Mutating a minibinder against a YdhG-like protein

The target is a bacterial YdhG-like domain-containing protein.

Target sequence: MVVINTFSDFLAKIDNVNHRERTEAILDWILKTFPNLKPEIKWNQPMFTDHGTYIIGFSTAKKHLAVAPEEVTIAKFSDQIKNSGYSHTKGLFRIGWEQEVDYKLLEEIIKFNIEDKLDTTTFWR

Starting binder sequence: MNFTFEEFLKMMKEIGYEIKNLEAAEEIFEAVMKERREESYNGEVQPIAAYAVAKEYVEEREQ

The two are predicted to dock like this:
Amino acid sequence: MVVINTFSDFLAKIDNVNHRERTEAILDWILKTFPNLKPEIKWNQPMFTDHGTYIIGFSTAKKHLAVAPEEVTIAKFSDQIKNSGYSHTKGLFRIGWEQEVDYKLLEEIIKFNIEDKLDTTTFWR
Amino acid sequence: MNFTFEEFLKMMKEIGYEIKNLEAAEEIFEAVMKERREESYNGEVQPIAAYAVAKEYVEEREQ
Repeated sequence: MVVINTFSDFLAKIDNVNHRERTEAILDWILKTFPNLKPEIKWNQPMFTDHGTYIIGFSTAKKHLAVAPEEVTIAKFSDQIKNSGYSHTKGLFRIGWEQEVDYKLLEEIIKFNIEDKLDTTTFWR
Repeated sequence: MNFTFEEFLKMMKEIGYEIKNLEAAEEIFEAVMKERREESYNGEVQPIAAYAVAKEYVEEREQ
């Protein structure tokens, strides 16, 4: 039922309580907001897929949560990512543990990926 | 369990990118993996970020 069961081992490895609670809140929010996405662990990382294709995944680091929605989506949302205060590479953006989570941005990104990848048959785009 | 160069190659092939110099790409991949270990909570590399960075560097090297 709750996303915790799927991701519990990953979350348990996050030593800082605030980082762990932040990460759990984001993963749980995604599952509740997009209930058709499949929560998965691959390569010891949490991610969400739809019909076998990658939608979005997360990595933790000492100073930030890295969010990886694929390069197409970073490019499309690059201005909005910057406006939220987040740095990014071509393939990921970083939510510093001290920064506010922009859930509106996350919602738009995930919604775009679901729609843009409706006909995608490979895991990566 | 570990994110390997073979898995990286598979991911690059899935997006339609043909790596021109495998030896150079492997050197880039291993350097990225080392860097990501040093940034990690406990030395465990999380492959989604490693893939994103390694892909960017390989693509830029081969431009």

All structures and binding outcomes here are computed predictions, and none has been measured.

Round 1 makes E56->Y in helix 3 of the binder. The starting design, our first parent sequence, has no reliable placement on the target, so E56 has no assignable partner. The predicted effect on affinity is detrimental. The variant cannot be placed either, so contacts offer no explanation.

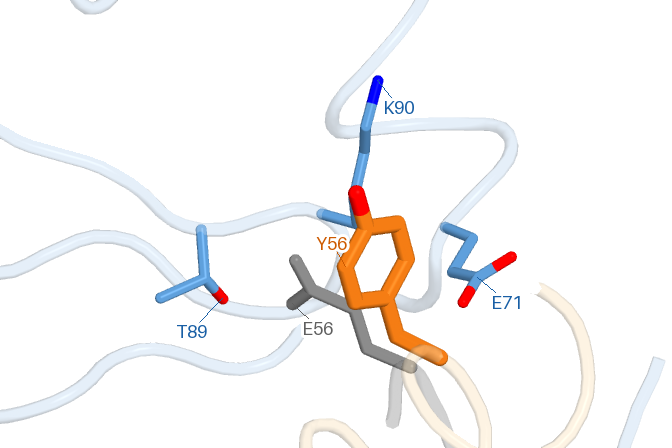
E56->Y with target E71, T89 and K90; the old side chain is gray, the new one orange and the target's residues blue. Each close-up shows one of several predicted models, with close polar atoms joined by dashes; some don't hold up in repeat predictions, and the text doesn't count them.

Round 2 tries E38->Q in helix 2, again with no known contacts to lose. In this variant, modelled binding is about as strong as in the parent sequence, which stays. Q38 makes a backbone hydrogen bond to target K62, without evident benefit.

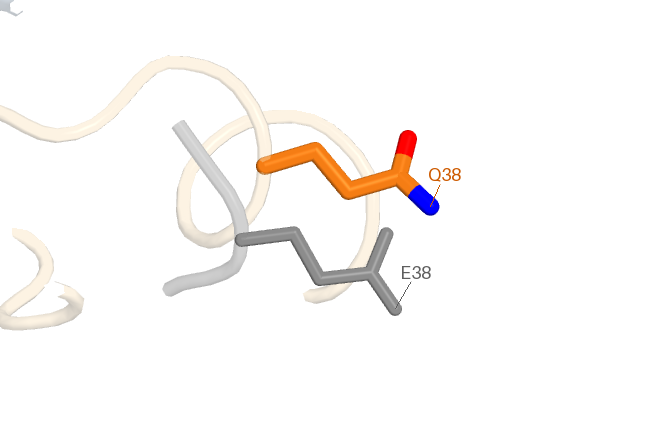
E38->Q, with no target residue near enough to draw.

Round 3 combines I15->Q/E39->I/A49->R, one mutation in each helix of the still unplaced binder. With these applied, binding is expected to be reduced. No dependable complex emerges to show which mutation is responsible, and all are dropped.

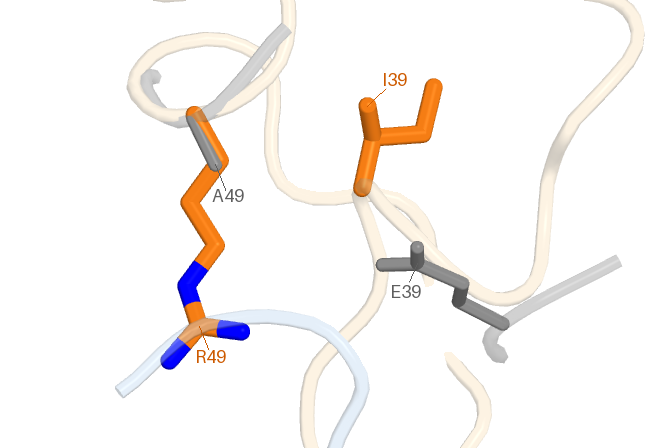
A49->R and E39->I, with the old binder laid onto the new pose and no target residue near enough to draw.

Round 4 reverses a charge in helix 3 with K55->E, where the lysine has no assignable partner. As a result, predicted affinity decreases, and K55 stays. The positive charge may matter, but neither design docks reliably enough to tell.

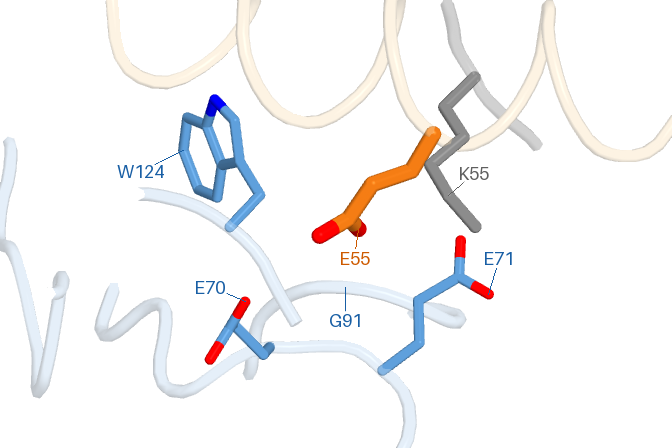
K55->E with target E70, E71, G91 and W124.

Round 5 makes E7->M in helix 1, where the glutamate's contacts are likewise unknown. Introduced into the binder, it gives a greatly improved predicted affinity, and the variant becomes the parent sequence. The binder now has a defined placement, yet M7 makes no lasting contact with the target. The effect may be indirect, perhaps through methionine stabilizing the binder's own fold.

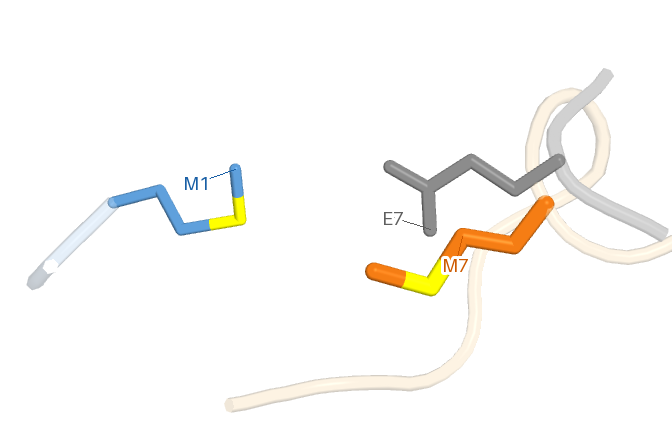
E7->M with target M1, the old binder laid onto the new pose.

Round 6 tries E14->D/E39->V/Y41->M. Binder E14 grazes target W43 and W124. E39 pairs backbone to backbone with target K62, rests against and hydrogen-bonds to H64, and forms a salt bridge with R94. The binder's loop residue Y41 hydrogen-bonds to target H19 and lies against H19, T60, A61 and K62. The prediction is a large regression from the parent sequence, with no reliable docking. Losing the polar side-chain contacts could contribute, but the mutations cannot be separated.

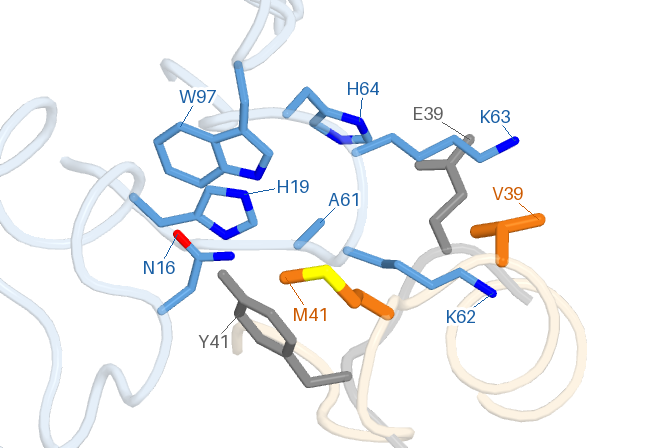
Y41->M and E39->V laid onto the earlier pose, with target H19, A61, K62 and H64.

Round 7 applies N2->P/A24->D/Y41->F to the same parent. Binder N2 and A24 have no persistent target contacts, while Y41 sits against target H19 and T60 through K62. The predicted effect on affinity is strongly detrimental, and the placement is lost. Phenylalanine lacks tyrosine's hydrogen-bonding hydroxyl, but the proline, or an aspartate within helix 2, could equally disturb the fold.

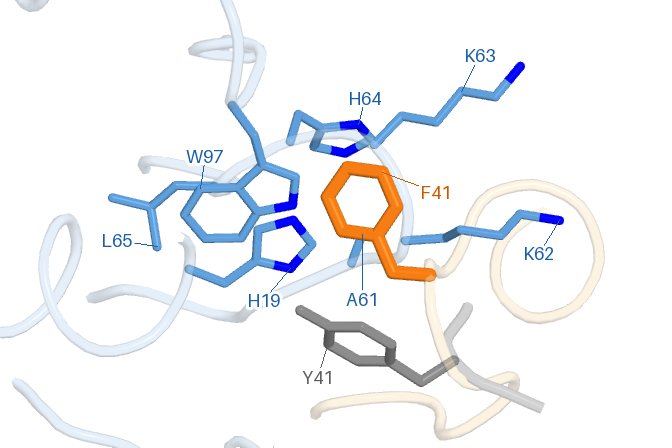
Y41->F laid onto the earlier pose, with target H19, A61, K62 and W97.

Round 8 makes M1->H/I48->N/A49->H. Binder M1 touches target I4, F10 and N44. In helix 3, I48 nestles against target W43, Q45, M47, G57 and F58, and both I48 and A49 make backbone hydrogen bonds to target S59. In this variant, modelled binding is far weaker than in the parent sequence, and no clear complex forms. Putting a polar asparagine in a closely packed site is one plausible cause.

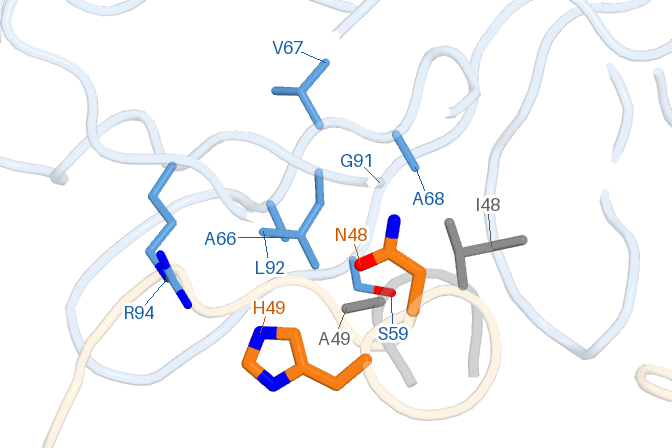
I48->N and A49->H laid onto the earlier pose, with target S59, A66, A68 and L92.

Round 9 brings I15->T/V53->I/E60->D. Binder I15 leans on target W124, while V53 and E60 in helix 3 only brush target L92 and K90, respectively. With these applied, binding is predicted to be enhanced, and all three enter the parent sequence.

T15 still meets target W124, the larger I53 settles against target L92, and D60 forms a salt bridge with target K90. Elsewhere, binder M1 reaches target W43, E38 gains a backbone hydrogen bond to target K62, and Y41 bonds to the backbone of target A61. Binder E39 gives up its packing with target H64 and its bridge to R94, and I48 leaves target W43. Fuller hydrophobic contact and the new charge pair may outweigh those losses, though no single mutation can take the credit.

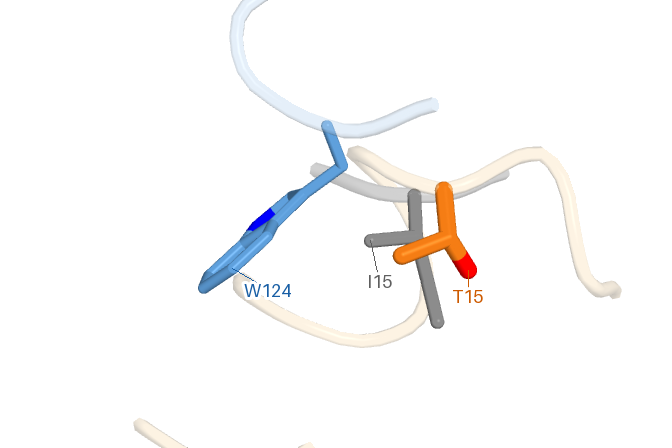
I15->T with target W124.

Round 10 changes helix 3 with I48->N/K55->Y/E56->M. Binder I48 fits against target Q45 and G57, K55 forms a salt bridge with target E71, and E56 lies along target K90 and hydrogen-bonds to its backbone. As a result of these mutations, predicted affinity falls sharply. The variant has no settled position, possibly because it gives up a hydrophobic contact and complementary charges at once.

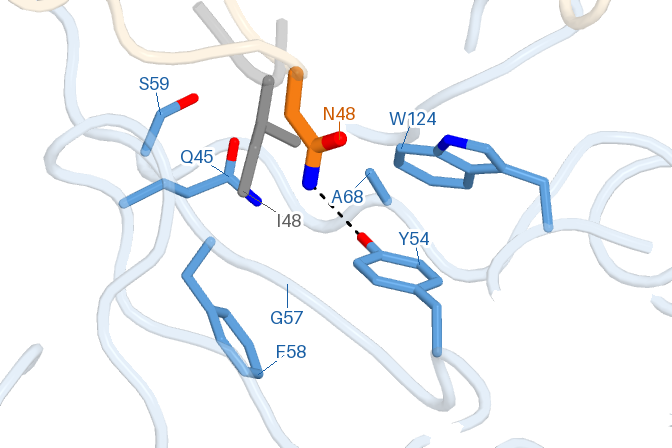
I48->N with target Q45, G57, F58 and S59.

Round 11 tests T15->K, where the helix 1 threonine touches target W124. Introduced into the binder, it compromises predicted affinity, so T15 stays. K15 keeps the contact and adds a hydrogen bond to the backbone of target R125, so the contacts do not explain the loss. An extra hydrogen bond need not be a net gain.

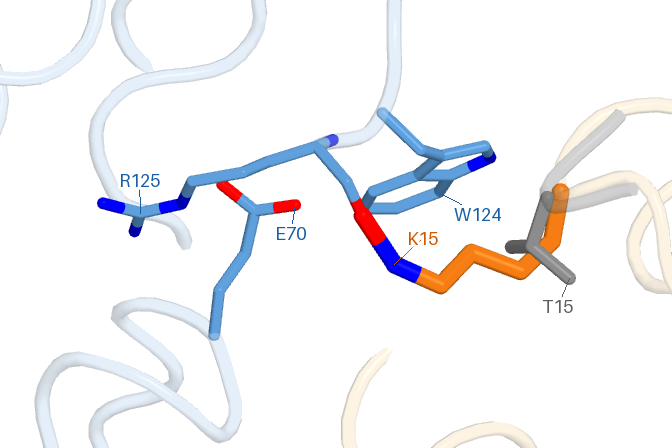
T15->K with target E70, W124 and R125.

Round 12 makes Y41->I. The tyrosine covers target H19, T60, A61 and K62, hydrogen-bonding to H19 and the A61 backbone. Predicted binding shows essentially no change from the parent sequence, which is retained. I41 touches only target A61, suggesting that the tyrosine's broad contacts bring little net benefit.

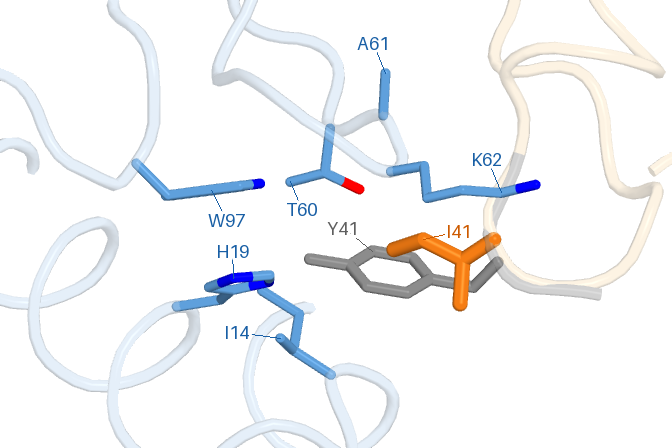
Y41->I with target H19, T60, A61 and K62.

Round 13 combines M1->N/M11->I/Y41->S. Binder M1 lies against target W43 and N44, M11 in helix 1 also meets W43, and Y41 has the contacts just described. The expected effect on affinity is severely detrimental, and the docking becomes uncertain. Since round 12 shows the tyrosine to be replaceable, suspicion falls on losing the methionines around the target's tryptophan, although serine is not cleared.

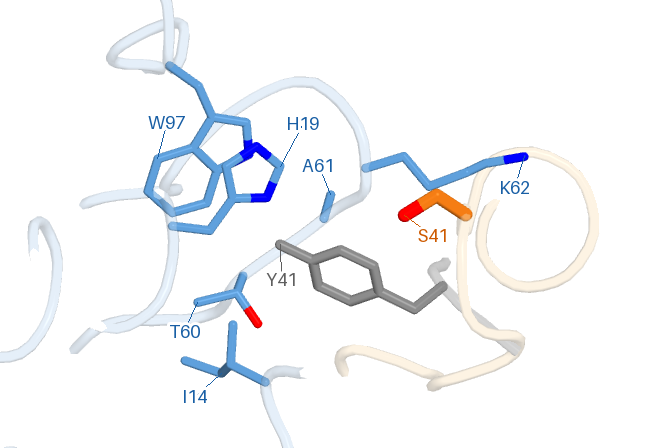
Y41->S laid onto the earlier pose, with target H19, T60, A61 and K62.

Round 14 makes Y51->F in helix 3, where the tyrosine rests against target W124. In this variant, modelled binding is stronger than in the parent sequence, and the mutation is carried forward. F51 keeps the same contact. Only a hydroxyl is removed, so a less polar ring probably suits the space beside the tryptophan.

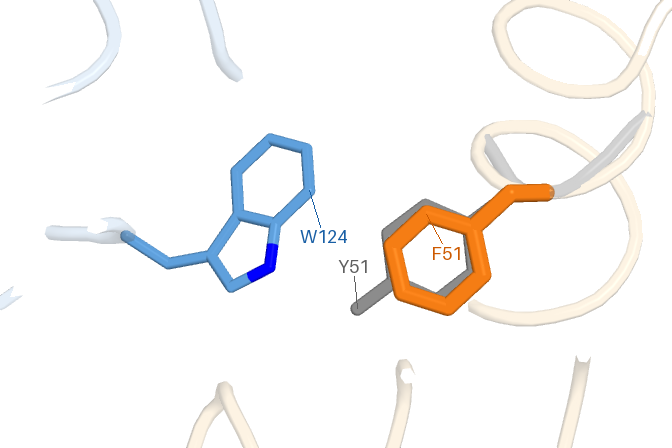
Y51->F with target W124.

Round 15 tries P47->S/I48->Y/K55->N. Binder P47, at the start of helix 3, sits against target W43 and Q45. I48 meets target Q45 and G57, and K55 pairs with target E71. With these applied, binding is predicted to be greatly reduced, and no trustworthy placement remains. The lost proline ring, crowding by tyrosine and the missing salt bridge are all possible causes.

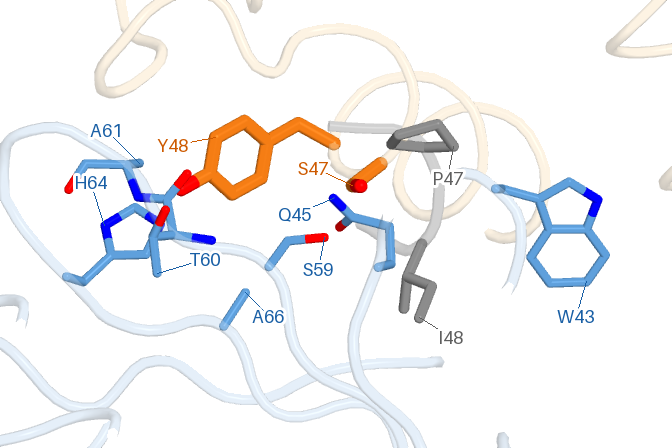
I48->Y and P47->S laid onto the earlier pose, with target W43, Q45, S59 and A66.

Round 16 makes Y41->T. In the current parent, the tyrosine keeps its earlier contacts and also reaches target I14. As a result of the mutation, predicted affinity increases, and T41 joins the parent sequence. It touches only target K62, so added contacts cannot explain the gain. A small polar residue may suit this loop better than tyrosine or isoleucine. Methionine, phenylalanine and serine came only alongside other mutations, so they do not test that idea.

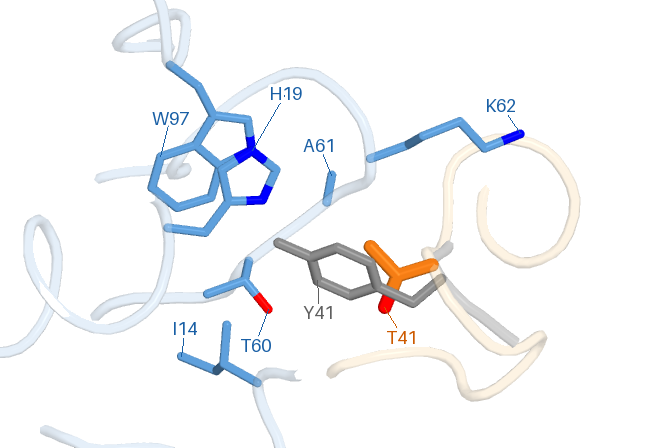
Y41->T with target I14, H19, T60, A61 and K62.

Round 17 applies M11->D/S40->R/I48->M. Binder M11 contacts target W43, S40 in the loop skims target K62, and I48 fits against target Q45 and G57. Introduced together, these mutations badly compromise predicted affinity and leave no defined complex. A charge beside the tryptophan, an arginine near a lysine, or a different shape at position 48 could each be responsible.

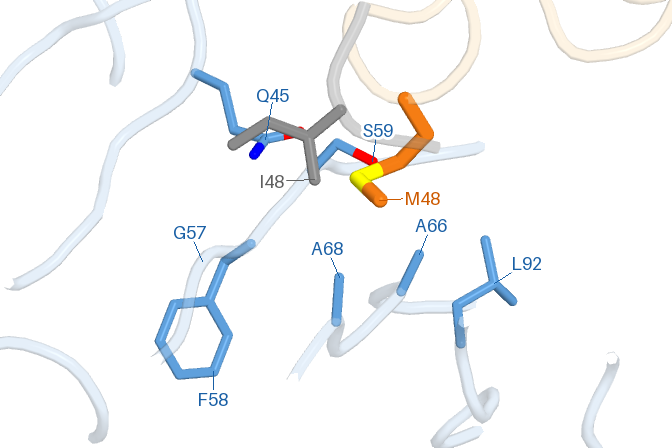
I48->M with target Q45, G57, F58 and S59.

Round 18 isolates P47->S, replacing the ring that lies against target W43 and Q45. The prediction is a large regression from the parent sequence, without reliable docking. This mutation might therefore have sufficed for the loss in round 15. Serine offers less nonpolar surface and more backbone freedom, and either could matter.

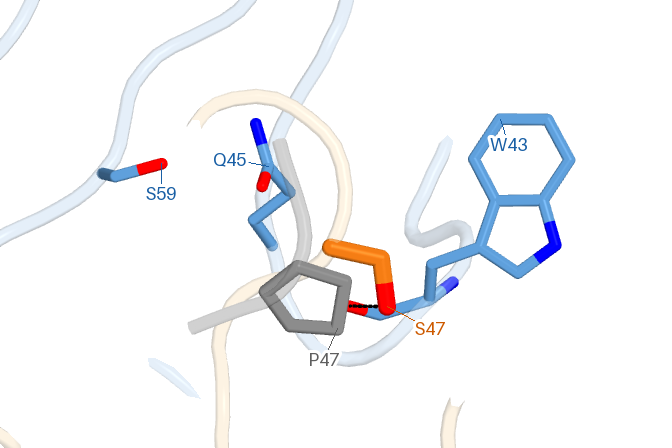
P47->S with target W43, Q45 and S59.

Round 19 makes P47->N at the same contact with target W43 and Q45. The predicted effect on affinity is strongly detrimental, and proline stays. As with serine, the binder loses its placement, which suggests that the site depends on proline's rigidity, its nonpolar ring, or both.

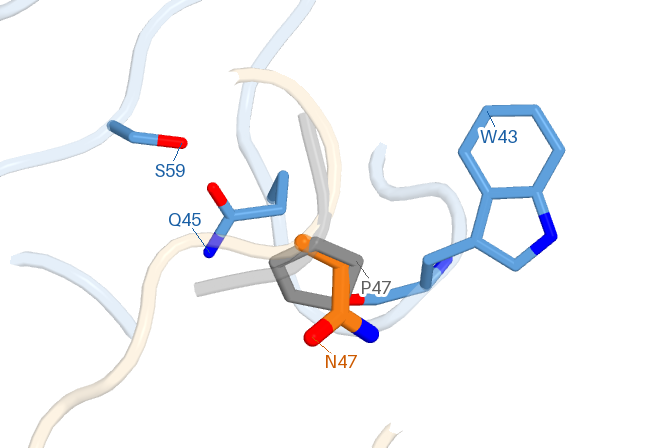
P47->N laid onto the earlier pose, with target W43, Q45 and S59.

The best design overall comes from round 16 and carries E7->M/I15->T/Y41->T/Y51->F/V53->I/E60->D. It is predicted to bind far better than the start, with a confidently modelled interface.

Final sequence: MNFTFEMFLKMMKETGYEIKNLEAAEEIFEAVMKERREESTNGEVQPIAAFAIAKEYVEDREQ

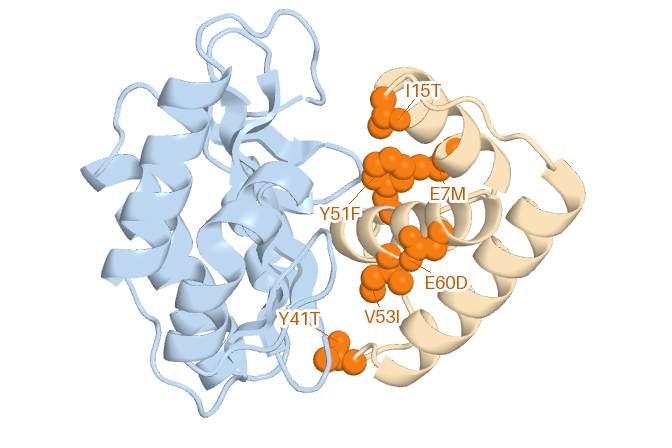
The final complex, with the target pale blue, the binder pale orange and the side chains that differ from the start as orange spheres.

Against this target, the predictions favor an interface carried by binder helix 3 and the loop before it. Binder Q46 hydrogen-bonds to target Q45 and T60, and backbone hydrogen bonds tie A49 to target S59 and E38 and E39 to target K62. Position 47 favors proline against target W43 and Q45. Isoleucine appears to suit position 48, although it is only ever replaced in combinations. Target W124 is best met by phenylalanine rather than tyrosine at 51, and threonine rather than lysine at 15.

The favored design also sets M1 and M11 against target W43 and I53 against target L92. It matches charges, with K55 facing target E71 and with E56 and D60 facing target K90. Methionine at 7 and threonine at 41 help despite little or no direct contact. The predictions argue against serine or asparagine at 47, glutamate at 55 and tyrosine at 56, and, less certainly, against disturbing I48 or the methionines around target W43.